# Shaping an antibody to a Spo0A surface

A surface that sets acidic side chains beside aromatic rings poses a mixed chemical problem. Carboxylates give up their surrounding water reluctantly, while tyrosines offer both a nonpolar face and a polar hydroxyl. The target here, a sporulation initiation factor Spo0A C-terminal domain-containing protein from unclassified Bacillota, presents such a surface across its helices and loops. The binder is an antibody Fv. All structures and binding effects described here come from computation, with no experimental measurement behind them.

Target sequence: MSDLDDILYQLGVYPTQRGYHITAVAVAIGRQEPEKLQMLTKWLYPAVALRCSCSSAAVERNLRATANRAWDTNSKLVSQIAQRELTGPPTAGDFVWMLCRHLSAQKKGA

Starting antibody: VH: EVKLLESGGGLVQPGGSQKLSCAASGFTFSDYIMSWVRQAPGKGLEWIGEILVNPSVKNYTPSLKDKFIISRDNAKNTLYLQMSKVRSEDTALYYCARAEEIALAYWGQGTTLTVSS VL: DIVMTQAAFSNPVTLGTSASISCRSSKSLLSLNGNQFLYWYLQKPGQSPQLLIYQFSKLASGVPDRFSSSGSGTDFTLRISRVEAEDVGVYYCAQLYDPPFTFGGGTKLEIK

Computed backbone of the complex, before any changes:
Amino acid sequence: MSDLDDILYQLGVYPTQRGYHITAVAVAIGRQEPEKLQMLTKWLYPAVALRCSCSSAAVERNLRATANRAWDTNSKLVSQIAQRELTGPPTAGDFVWMLCRHLSAQKKGA
Amino acid sequence: EVKLLESGGGLVQPGGSQKLSCAASGFTFSDYIMSWVRQAPGKGLEWIGEILVNPSVKNYTPSLKDKFIISRDNAKNTLYLQMSKVRSEDTALYYCARAEEIALAYWGQGTTLTVSS
Amino acid sequence: DIVMTQAAFSNPVTLGTSASISCRSSKSLLSLNGNQFLYWYLQKPGQSPQLLIYQFSKLASGVPDRFSSSGSGTDFTLRISRVEAEDVGVYYCAQLYDPPFTFGGGTKLEIK
Repeated sequence: MSDLDDILYQLGVYPTQRGYHITAVAVAIGRQEPEKLQMLTKWLYPAVALRCSCSSAAVERNLRATANRAWDTNSKLVSQIAQRELTGPPTAGDFVWMLCRHLSAQKKGA
Repeated sequence: EVKLLESGGGLVQPGGSQKLSCAASGFTFSDYIMSWVRQAPGKGLEWIGEILVNPSVKNYTPSLKDKFIISRDNAKNTLYLQMSKVRSEDTALYYCARAEEIALAYWGQGTTLTVSS
Repeated sequence: DIVMTQAAFSNPVTLGTSASISCRSSKSLLSLNGNQFLYWYLQKPGQSPQLLIYQFSKLASGVPDRFSSSGSGTDFTLRISRVEAEDVGVYYCAQLYDPPFTFGGGTKLEIK
């Protein structure tokens, strides 16, 4: 099952949290338009900001806070999704990228 | 096979304390969010709270937060519910449940706590 | 807190006919991903709750497809086609959208 909501729940990020909404939009955009993941500040964060009616700076802050919460809640799962042993929380951009990659790999099974 | 077995219920006087246990087997206990849910006699289900993979991270129903403490011992595959200052309203069947796919999919049989007057 | 509301009883049904059980939430359970965090449980007499439907419309393992869910946002219905005697029990809706997670009061399904 590929389910961003299940992953976020396991990371302590619930649907009513602002970080949840921004992460869900970022991952949706990153999966549909993967080129935007190559230029976070120029392409991804502005696209997320437009959909969430906030600033690009607010997008980055919320993604960073969410990555920190995810790490504090379940660093083992964060490292598994990243496919390497992490020594601290991922950056905002790496958090989105690793979620996009993980969810796309699950859908490609078979 | 996932198995959850609650224990530690029984008769307790008002104002007393009780610690319930949930023994887990058939899965890697330390990888899962665990929850407690209770059901008063003739009543519906009430979520008590959860403890995440990081045992320091817990969420509770607000009215129960200062009264109940959820903990886990990952070495013993055991979930705990510490209850203090119990009242007659705490008489219930207490279930543990394992979260999966953001659902409470696996439930134990429950253990009954009875708070006498 | 999100309040889940159910009627305590459904109309008794004849075996083999359809039943519907309603549930209303005080807030929308729809996420930005398009998922709805509505859940249905059956508690048969003397048993632990059994998950029937998770994330609005997904059937739990081993649950027959005569169970289905409809609705959106705040108003939800569990439908049971071709009701069988084993379907007797109390049906709870629940939300796992935001803690505290909450259940409806339960709706008892009775056979005529």

Residues are numbered sequentially along each chain, not by an antibody numbering scheme. Each candidate is built from the working design, the best so far, and compared with it.

## The heavy chain near target Tyr9 and Gln10

What does heavy-chain Ala99Pro do in CDR-H3? Predicted binding is stronger, and the substitution enters the working design. Alanine only grazes target Tyr9, whereas proline rests against it. The added nonpolar contact plausibly outweighs the loss of a hydrogen bond from the backbone of heavy-chain Ile102 to target Asp6.

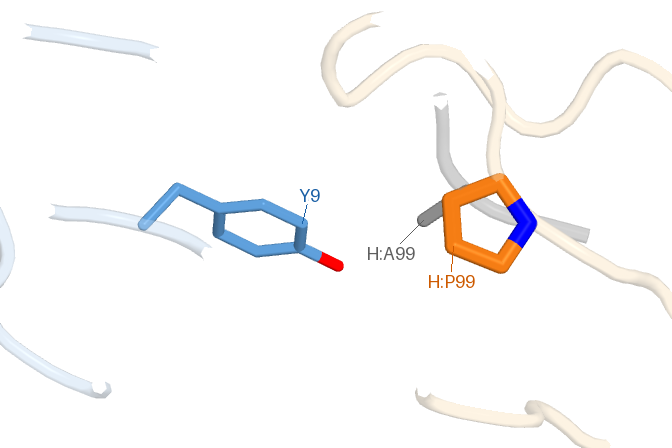
Heavy-chain Ala99Pro beside target Tyr9, with the old side chain gray, the new one orange and target residues blue. Each close-up shows one of several predicted models, with close polar atoms joined by dashes; the text counts only contacts that most of the models share.

How does heavy-chain Leu52Asn fare in CDR-H2? The calculation strongly favors it, so it is carried forward. Asparagine keeps leucine's contact with target Thr73 and adds a hydrogen bond to the backbone of target Gln10, while heavy-chain Val57 also settles against Thr73. The amide probably satisfies a backbone group that leucine cannot, at a similar size.

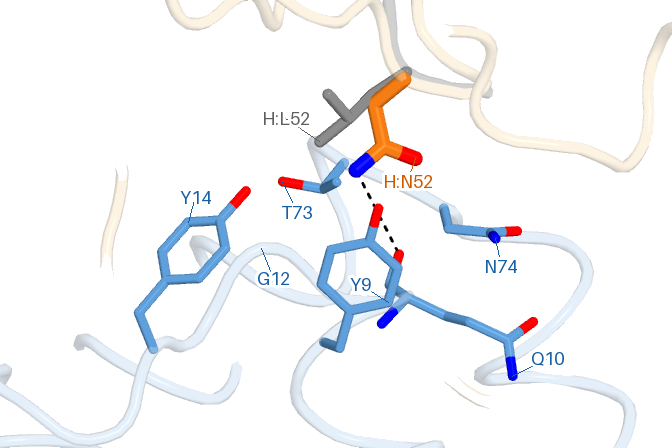
Heavy-chain Leu52Asn among target Tyr9, Gln10, Thr73 and Asn74.

## CDR-L1, CDR-H2 and their neighbors

What follows from light-chain Ser31Phe in CDR-L1? This candidate scores far below the working design. Serine donates a hydrogen bond to target Asp5, which phenylalanine cannot do. No reliable complex emerges, so crowding by the ring is a possible further cause that cannot be checked.

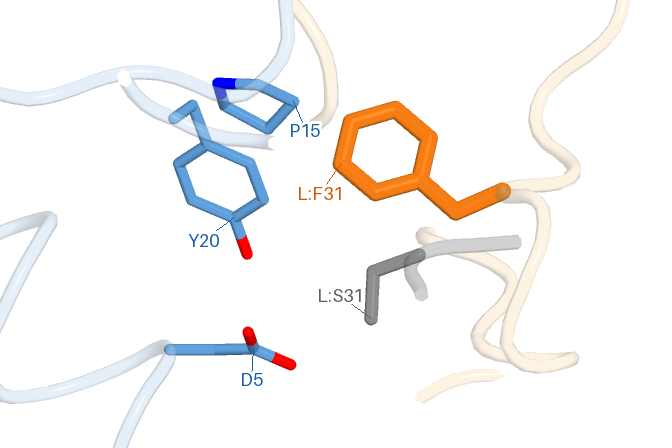
Light-chain Ser31Phe with target Asp5, Pro15 and Tyr20.

What happens with heavy-chain Glu50Ile, at the start of CDR-H2? Predicted binding is much weaker. Glutamate hydrogen-bonds to target Tyr9 and Tyr14, but isoleucine scarcely reaches either. Heavy-chain Asn59 also loses its bond to Tyr14, and heavy-chain Pro99 its contact with Tyr9. The carboxylate appears to hold the tyrosines where neighboring residues can engage them.

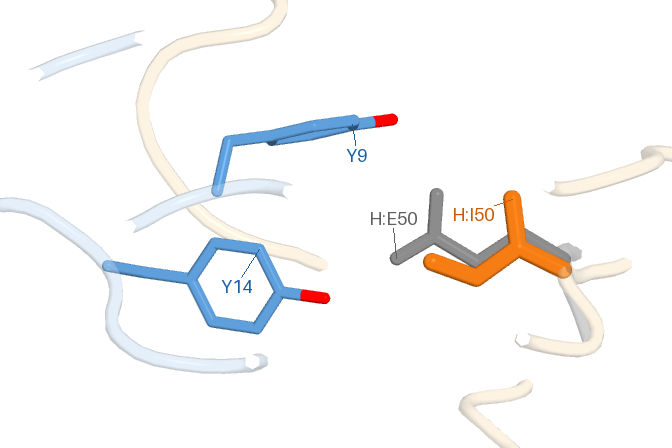
Heavy-chain Glu50Ile beside target Tyr9 and Tyr14.

What comes of heavy-chain Asn52Ser + Val53Arg + Ile102Val together with light-chain Tyr97Val? The set is strongly disfavored by the calculation. In the working design these positions meet target Gln10 and Thr73, Asn74, Asp6 and Tyr9, and Pro15 and Thr16, respectively. Shortening several contacting side chains while introducing a long, charged one may spoil the fit, but the model gives no dependable arrangement and no single substitution can be blamed.

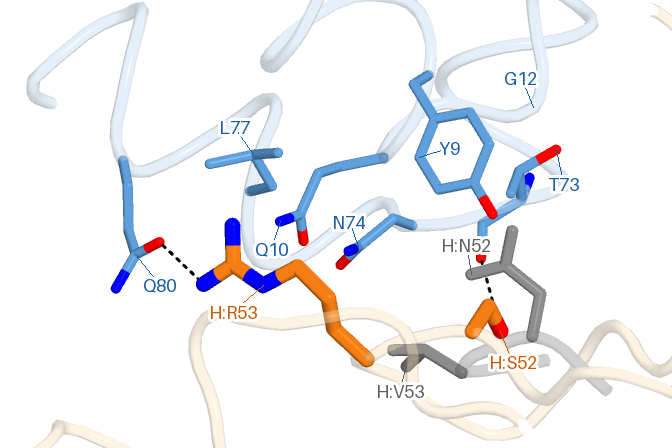
Heavy-chain Val53Arg + Asn52Ser near target Gln10, Thr73 and Asn74.

Where does heavy-chain Ser56Arg, in CDR-H2, leave the design? It scores above the working design and is adopted. Serine has no lasting target contact, while arginine just reaches target Asp72. Attraction between opposite charges is a reasonable explanation, although the contact is faint and no salt bridge is seen.

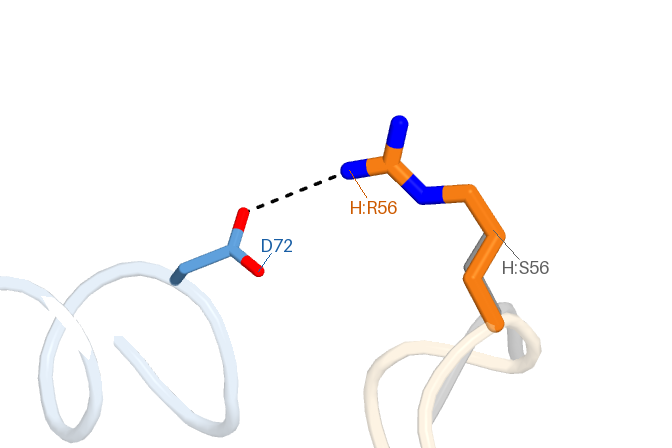
Heavy-chain Ser56Arg near target Asp72.

How is light-chain Asn33Asp received in CDR-L1? Predicted binding is weaker. Asparagine lies against target Leu4 and Asp5 and hydrogen-bonds to Asp5 and Tyr20. Aspartate has nearly the same shape, but replaces a hydrogen-bond donor with a negative charge close to Asp5, so repulsion is the likely cost. Light-chain Leu32 also slips off target Tyr20, although heavy-chain Asn59 gains contact with target Tyr14.

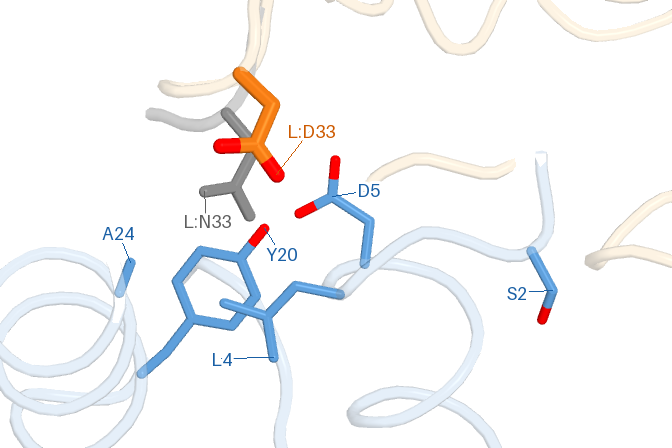
Light-chain Asn33Asp among target Leu4, Asp5 and Tyr20.

## Around CDR-L3 and CDR-H3

What is the effect of light-chain Tyr97Ser in CDR-L3? The candidate scores about level with the working design and is not kept. Tyrosine leans on target Pro15, which serine only brushes. Elsewhere, heavy-chain Glu50 and Asn59 gain contact with target Tyr9 and Tyr14, and light-chain Gln55 hydrogen-bonds to target Asp3. Either these gains compensate or the ring contributes little.

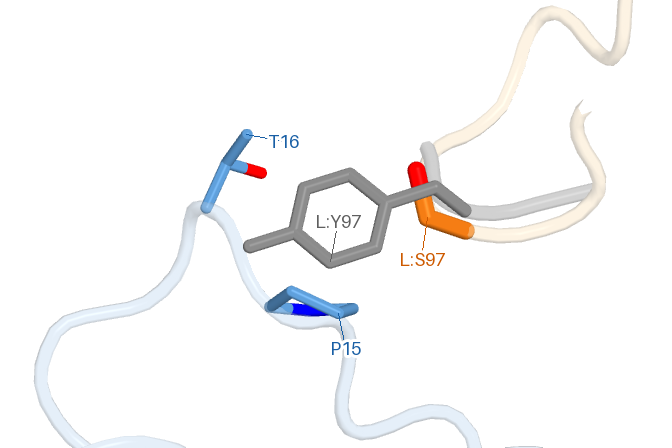
Light-chain Tyr97Ser beside target Pro15 and Thr16.

What does the calculation make of heavy-chain Glu100Gln in CDR-H3? Predicted binding is essentially unchanged, and glutamate stays. Neither side chain holds a contact with the target, which probably explains why removing this charge matters so little.

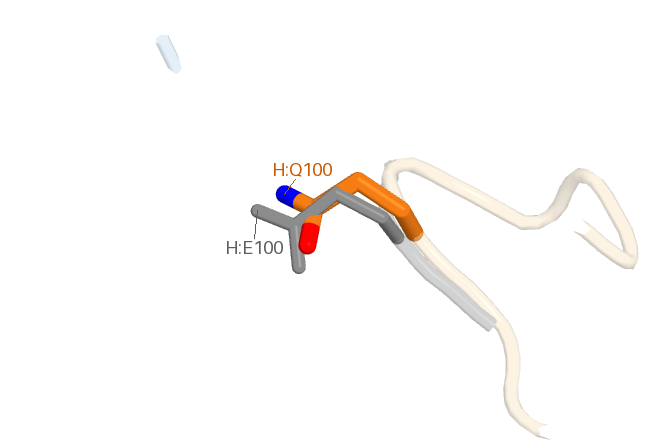
Heavy-chain Glu100Gln, with no target residue close enough to be drawn.

How do heavy-chain Asn52Met + Pro99Ser + Glu101Arg and light-chain Asn33Gly behave together? They score far below the working design. The set removes the amides that bond to the target's Gln10 backbone, Asp5 and Tyr20, along with the proline against target Tyr9. It also reverses a charge that lightly meets target Met1 and Asp6. The resulting complex is too uncertain to interpret, and the effects cannot be separated.

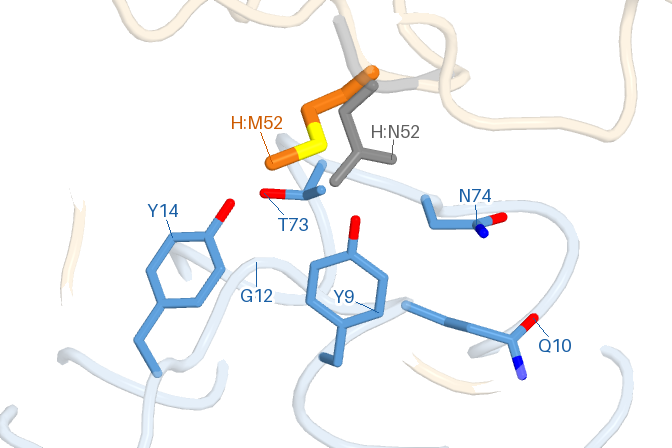
Heavy-chain Asn52Met near target Tyr9, Gln10 and Thr73.

## Near the target's N-terminus

What results from light-chain Asn35Phe in CDR-L1? The calculation disfavors it by a wide margin. Asparagine's hydrogen bond to target Asp5 gives way to a ring lying against target Ser2 and Asp5, a poor match for such polar groups. Light-chain Leu32 loses target Tyr20 and Ala24, and heavy-chain Asn52 loses its bond to target Gln10, suggesting that the disturbance spreads across the interface.

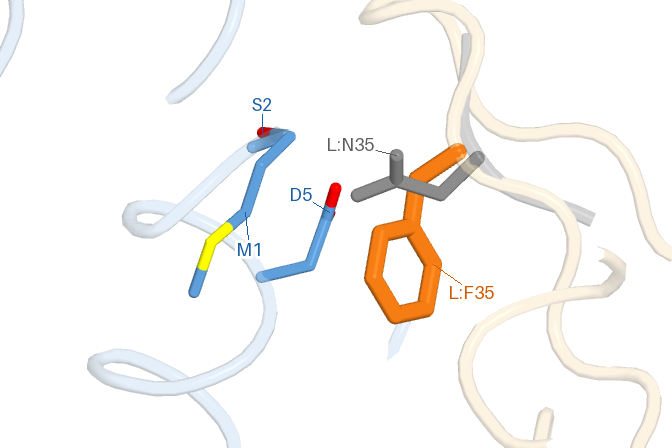
Light-chain Asn35Phe with target Met1, Ser2 and Asp5.

How does light-chain Lys58Leu, in CDR-L2, compare? The calculation is largely indifferent, and lysine remains. It makes only glancing contact with target Met1, and leucine makes none that persists, so this position seems peripheral.

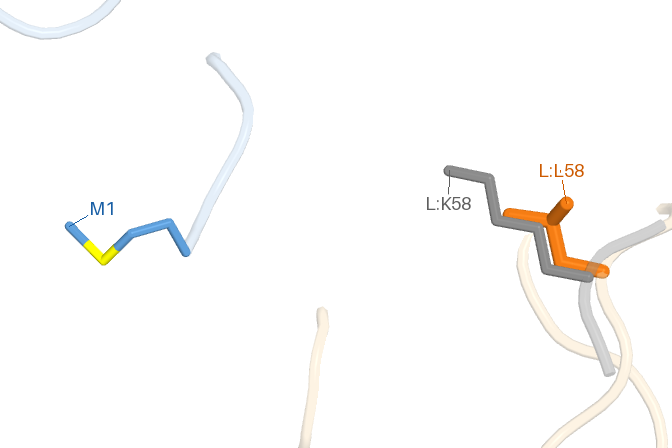
Light-chain Lys58Leu near target Met1.

What about heavy-chain Val53His with light-chain Leu32Ser + Asn33Asp + Asn35Ser? Predicted binding is far weaker. The substitutions alter the valine against target Asn74, the leucine covering target Tyr20, His21 and Ala24, and the asparagines bonded to target Asp5. Asn33Asp is already disfavored alone, but with no trustworthy model of the complex, the contribution of the others is unknown.

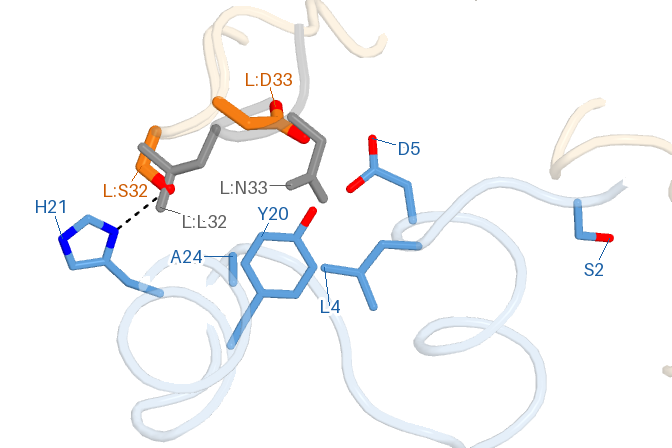
Light-chain Asn33Asp + Leu32Ser near target Asp5, Tyr20, His21 and Ala24.

## The heavy-chain loops

What does heavy-chain Ile102Trp bring to CDR-H3? The candidate scores well below the working design, a large drop. Isoleucine fits against target Asp5, Asp6 and Tyr9. Tryptophan touches Asp5 and Tyr9, extends to target Tyr14 and Pro15, and makes a hydrogen bond from its backbone to Asp6. However, heavy-chain Asn52 loses its bond to target Gln10, and light-chain Asn33 leaves target Leu4. The bulky ring may gain its own contacts by displacing more valuable ones.

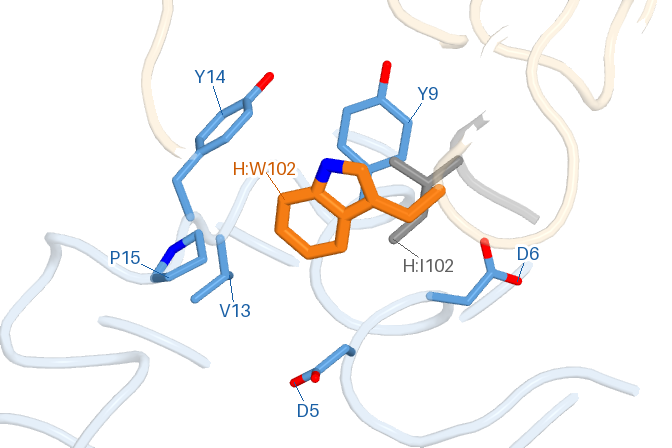
Heavy-chain Ile102Trp among target Asp5, Asp6, Tyr9, Tyr14 and Pro15.

And heavy-chain Pro99Phe, in the same loop? Predicted binding is about the same, so proline is retained. Phenylalanine also rests on target Tyr9, suggesting that nonpolar contact matters more here than proline's rigidity. Heavy-chain Glu50 and light-chain Pro99 move against Tyr9, and heavy-chain Asn59 against target Tyr14. In exchange, Glu50 loses its bond to Tyr14 and heavy-chain Asp31 its close fit with target Lys76.

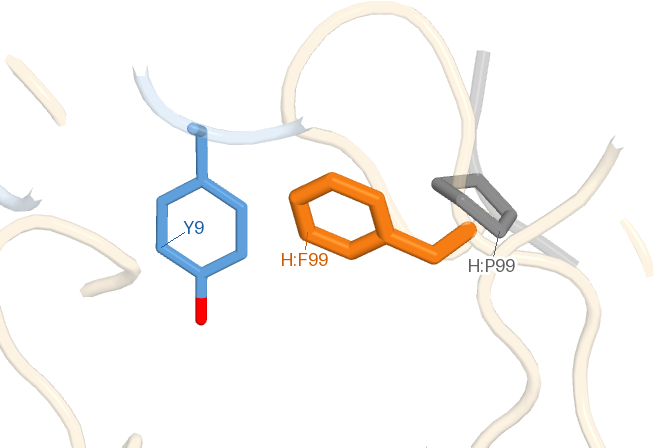
Heavy-chain Pro99Phe beside target Tyr9.

How does heavy-chain Asn54His turn out in CDR-H2? It is disfavored by the calculation. Histidine preserves the contact and the backbone-to-backbone hydrogen bond with target Thr73, but loses asparagine's bonds to the side chain and backbone of target Asp72. Although polar, its ring apparently cannot reproduce the amide's geometry.

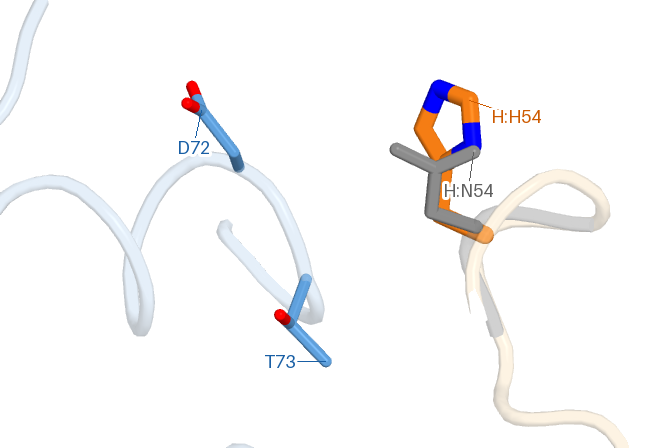
Heavy-chain Asn54His with target Asp72 and Thr73.

## The light-chain loops

What happens with light-chain Lys27Leu + Leu32Met + Phe56Gly + Tyr97Ser? Predicted binding is stronger, and the whole set joins the working design. In CDR-L1, position 27 gives up a faint contact with target Thr16, while methionine covers target Tyr20, His21 and Ala24 as leucine did. Position 56, in CDR-L2, has no stable target contact before or after.

In CDR-L3, serine only skims target Tyr14 and Pro15, but neighboring light-chain Asp98 gains contact with Pro15 and a hydrogen bond to the backbone of target Thr16. Heavy-chain Glu50 draws against target Tyr9 and loses its bond to Tyr14. A better-seated CDR-L3 could explain the gain, yet Tyr97Ser alone is neutral, and no individual substitution can be credited.

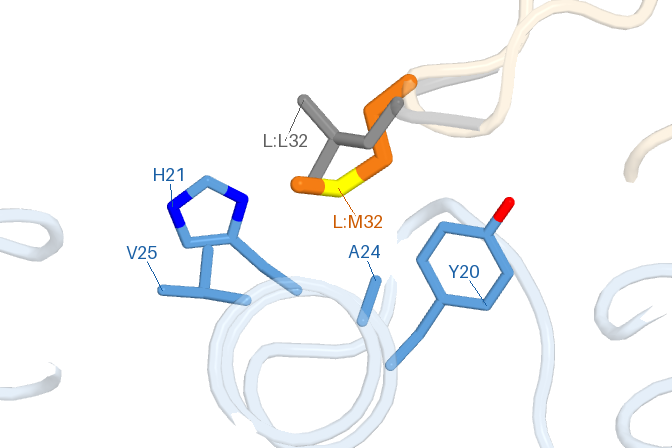
Light-chain Leu32Met beside target Tyr20, His21, Ala24 and Val25.

## What this target asks of a binder

This last candidate is the best overall. It carries heavy-chain Leu52Asn + Ser56Arg + Ala99Pro and light-chain Lys27Leu + Leu32Met + Phe56Gly + Tyr97Ser. It scores far above the starting antibody, and its interface is predicted with confidence.

Final antibody: VH: EVKLLESGGGLVQPGGSQKLSCAASGFTFSDYIMSWVRQAPGKGLEWIGEINVNPRVKNYTPSLKDKFIISRDNAKNTLYLQMSKVRSEDTALYYCARPEEIALAYWGQGTTLTVSS VL: DIVMTQAAFSNPVTLGTSASISCRSSLSLLSMNGNQFLYWYLQKPGQSPQLLIYQGSKLASGVPDRFSSSGSGTDFTLRISRVEAEDVGVYYCAQLSDPPFTFGGGTKLEIK

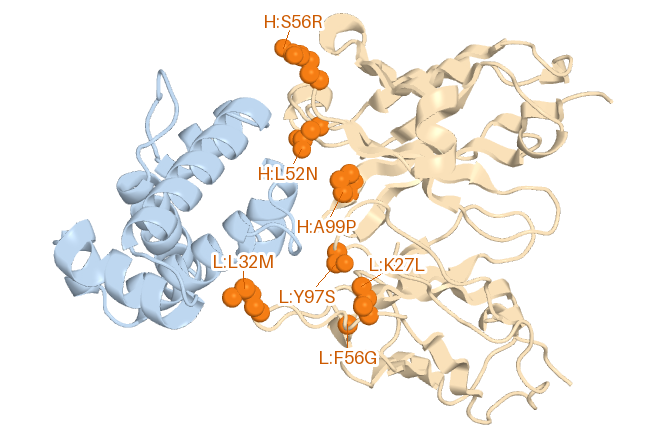
The whole final complex, with the target pale blue, the binder pale orange and side chains that differ from the start shown as orange spheres.

Around target Tyr9, the predictions favor a hydrogen-bond acceptor, glutamate, at heavy-chain 50, a nonpolar side chain larger than alanine at heavy-chain 99, and isoleucine over tryptophan at heavy-chain 102. Along CDR-H2 they favor asparagine at 52 for the target's Gln10 backbone, and asparagine at 54 and arginine at 56 toward target Asp72.

At target Asp5, they favor small, neutral hydrogen-bond donors: light-chain Ser31, Asn33 and Asn35. Leucine or methionine at light-chain 32 covers the nearby target Tyr20, His21 and Ala24. Heavy-chain Asp31 pairs with target Lys76, heavy-chain Asn59 with target Tyr14, and light-chain Asp98 with target Thr16, though these positions are never varied. Heavy-chain 100 and light-chain 58 and 97 tolerate the single substitutions tried.

The predictions argue against negative charge or aromatic rings in place of the donors beside target Asp5, against trading the tyrosines' polar partner for a hydrocarbon, and against bulk that adds local contact while breaking hydrogen bonds elsewhere.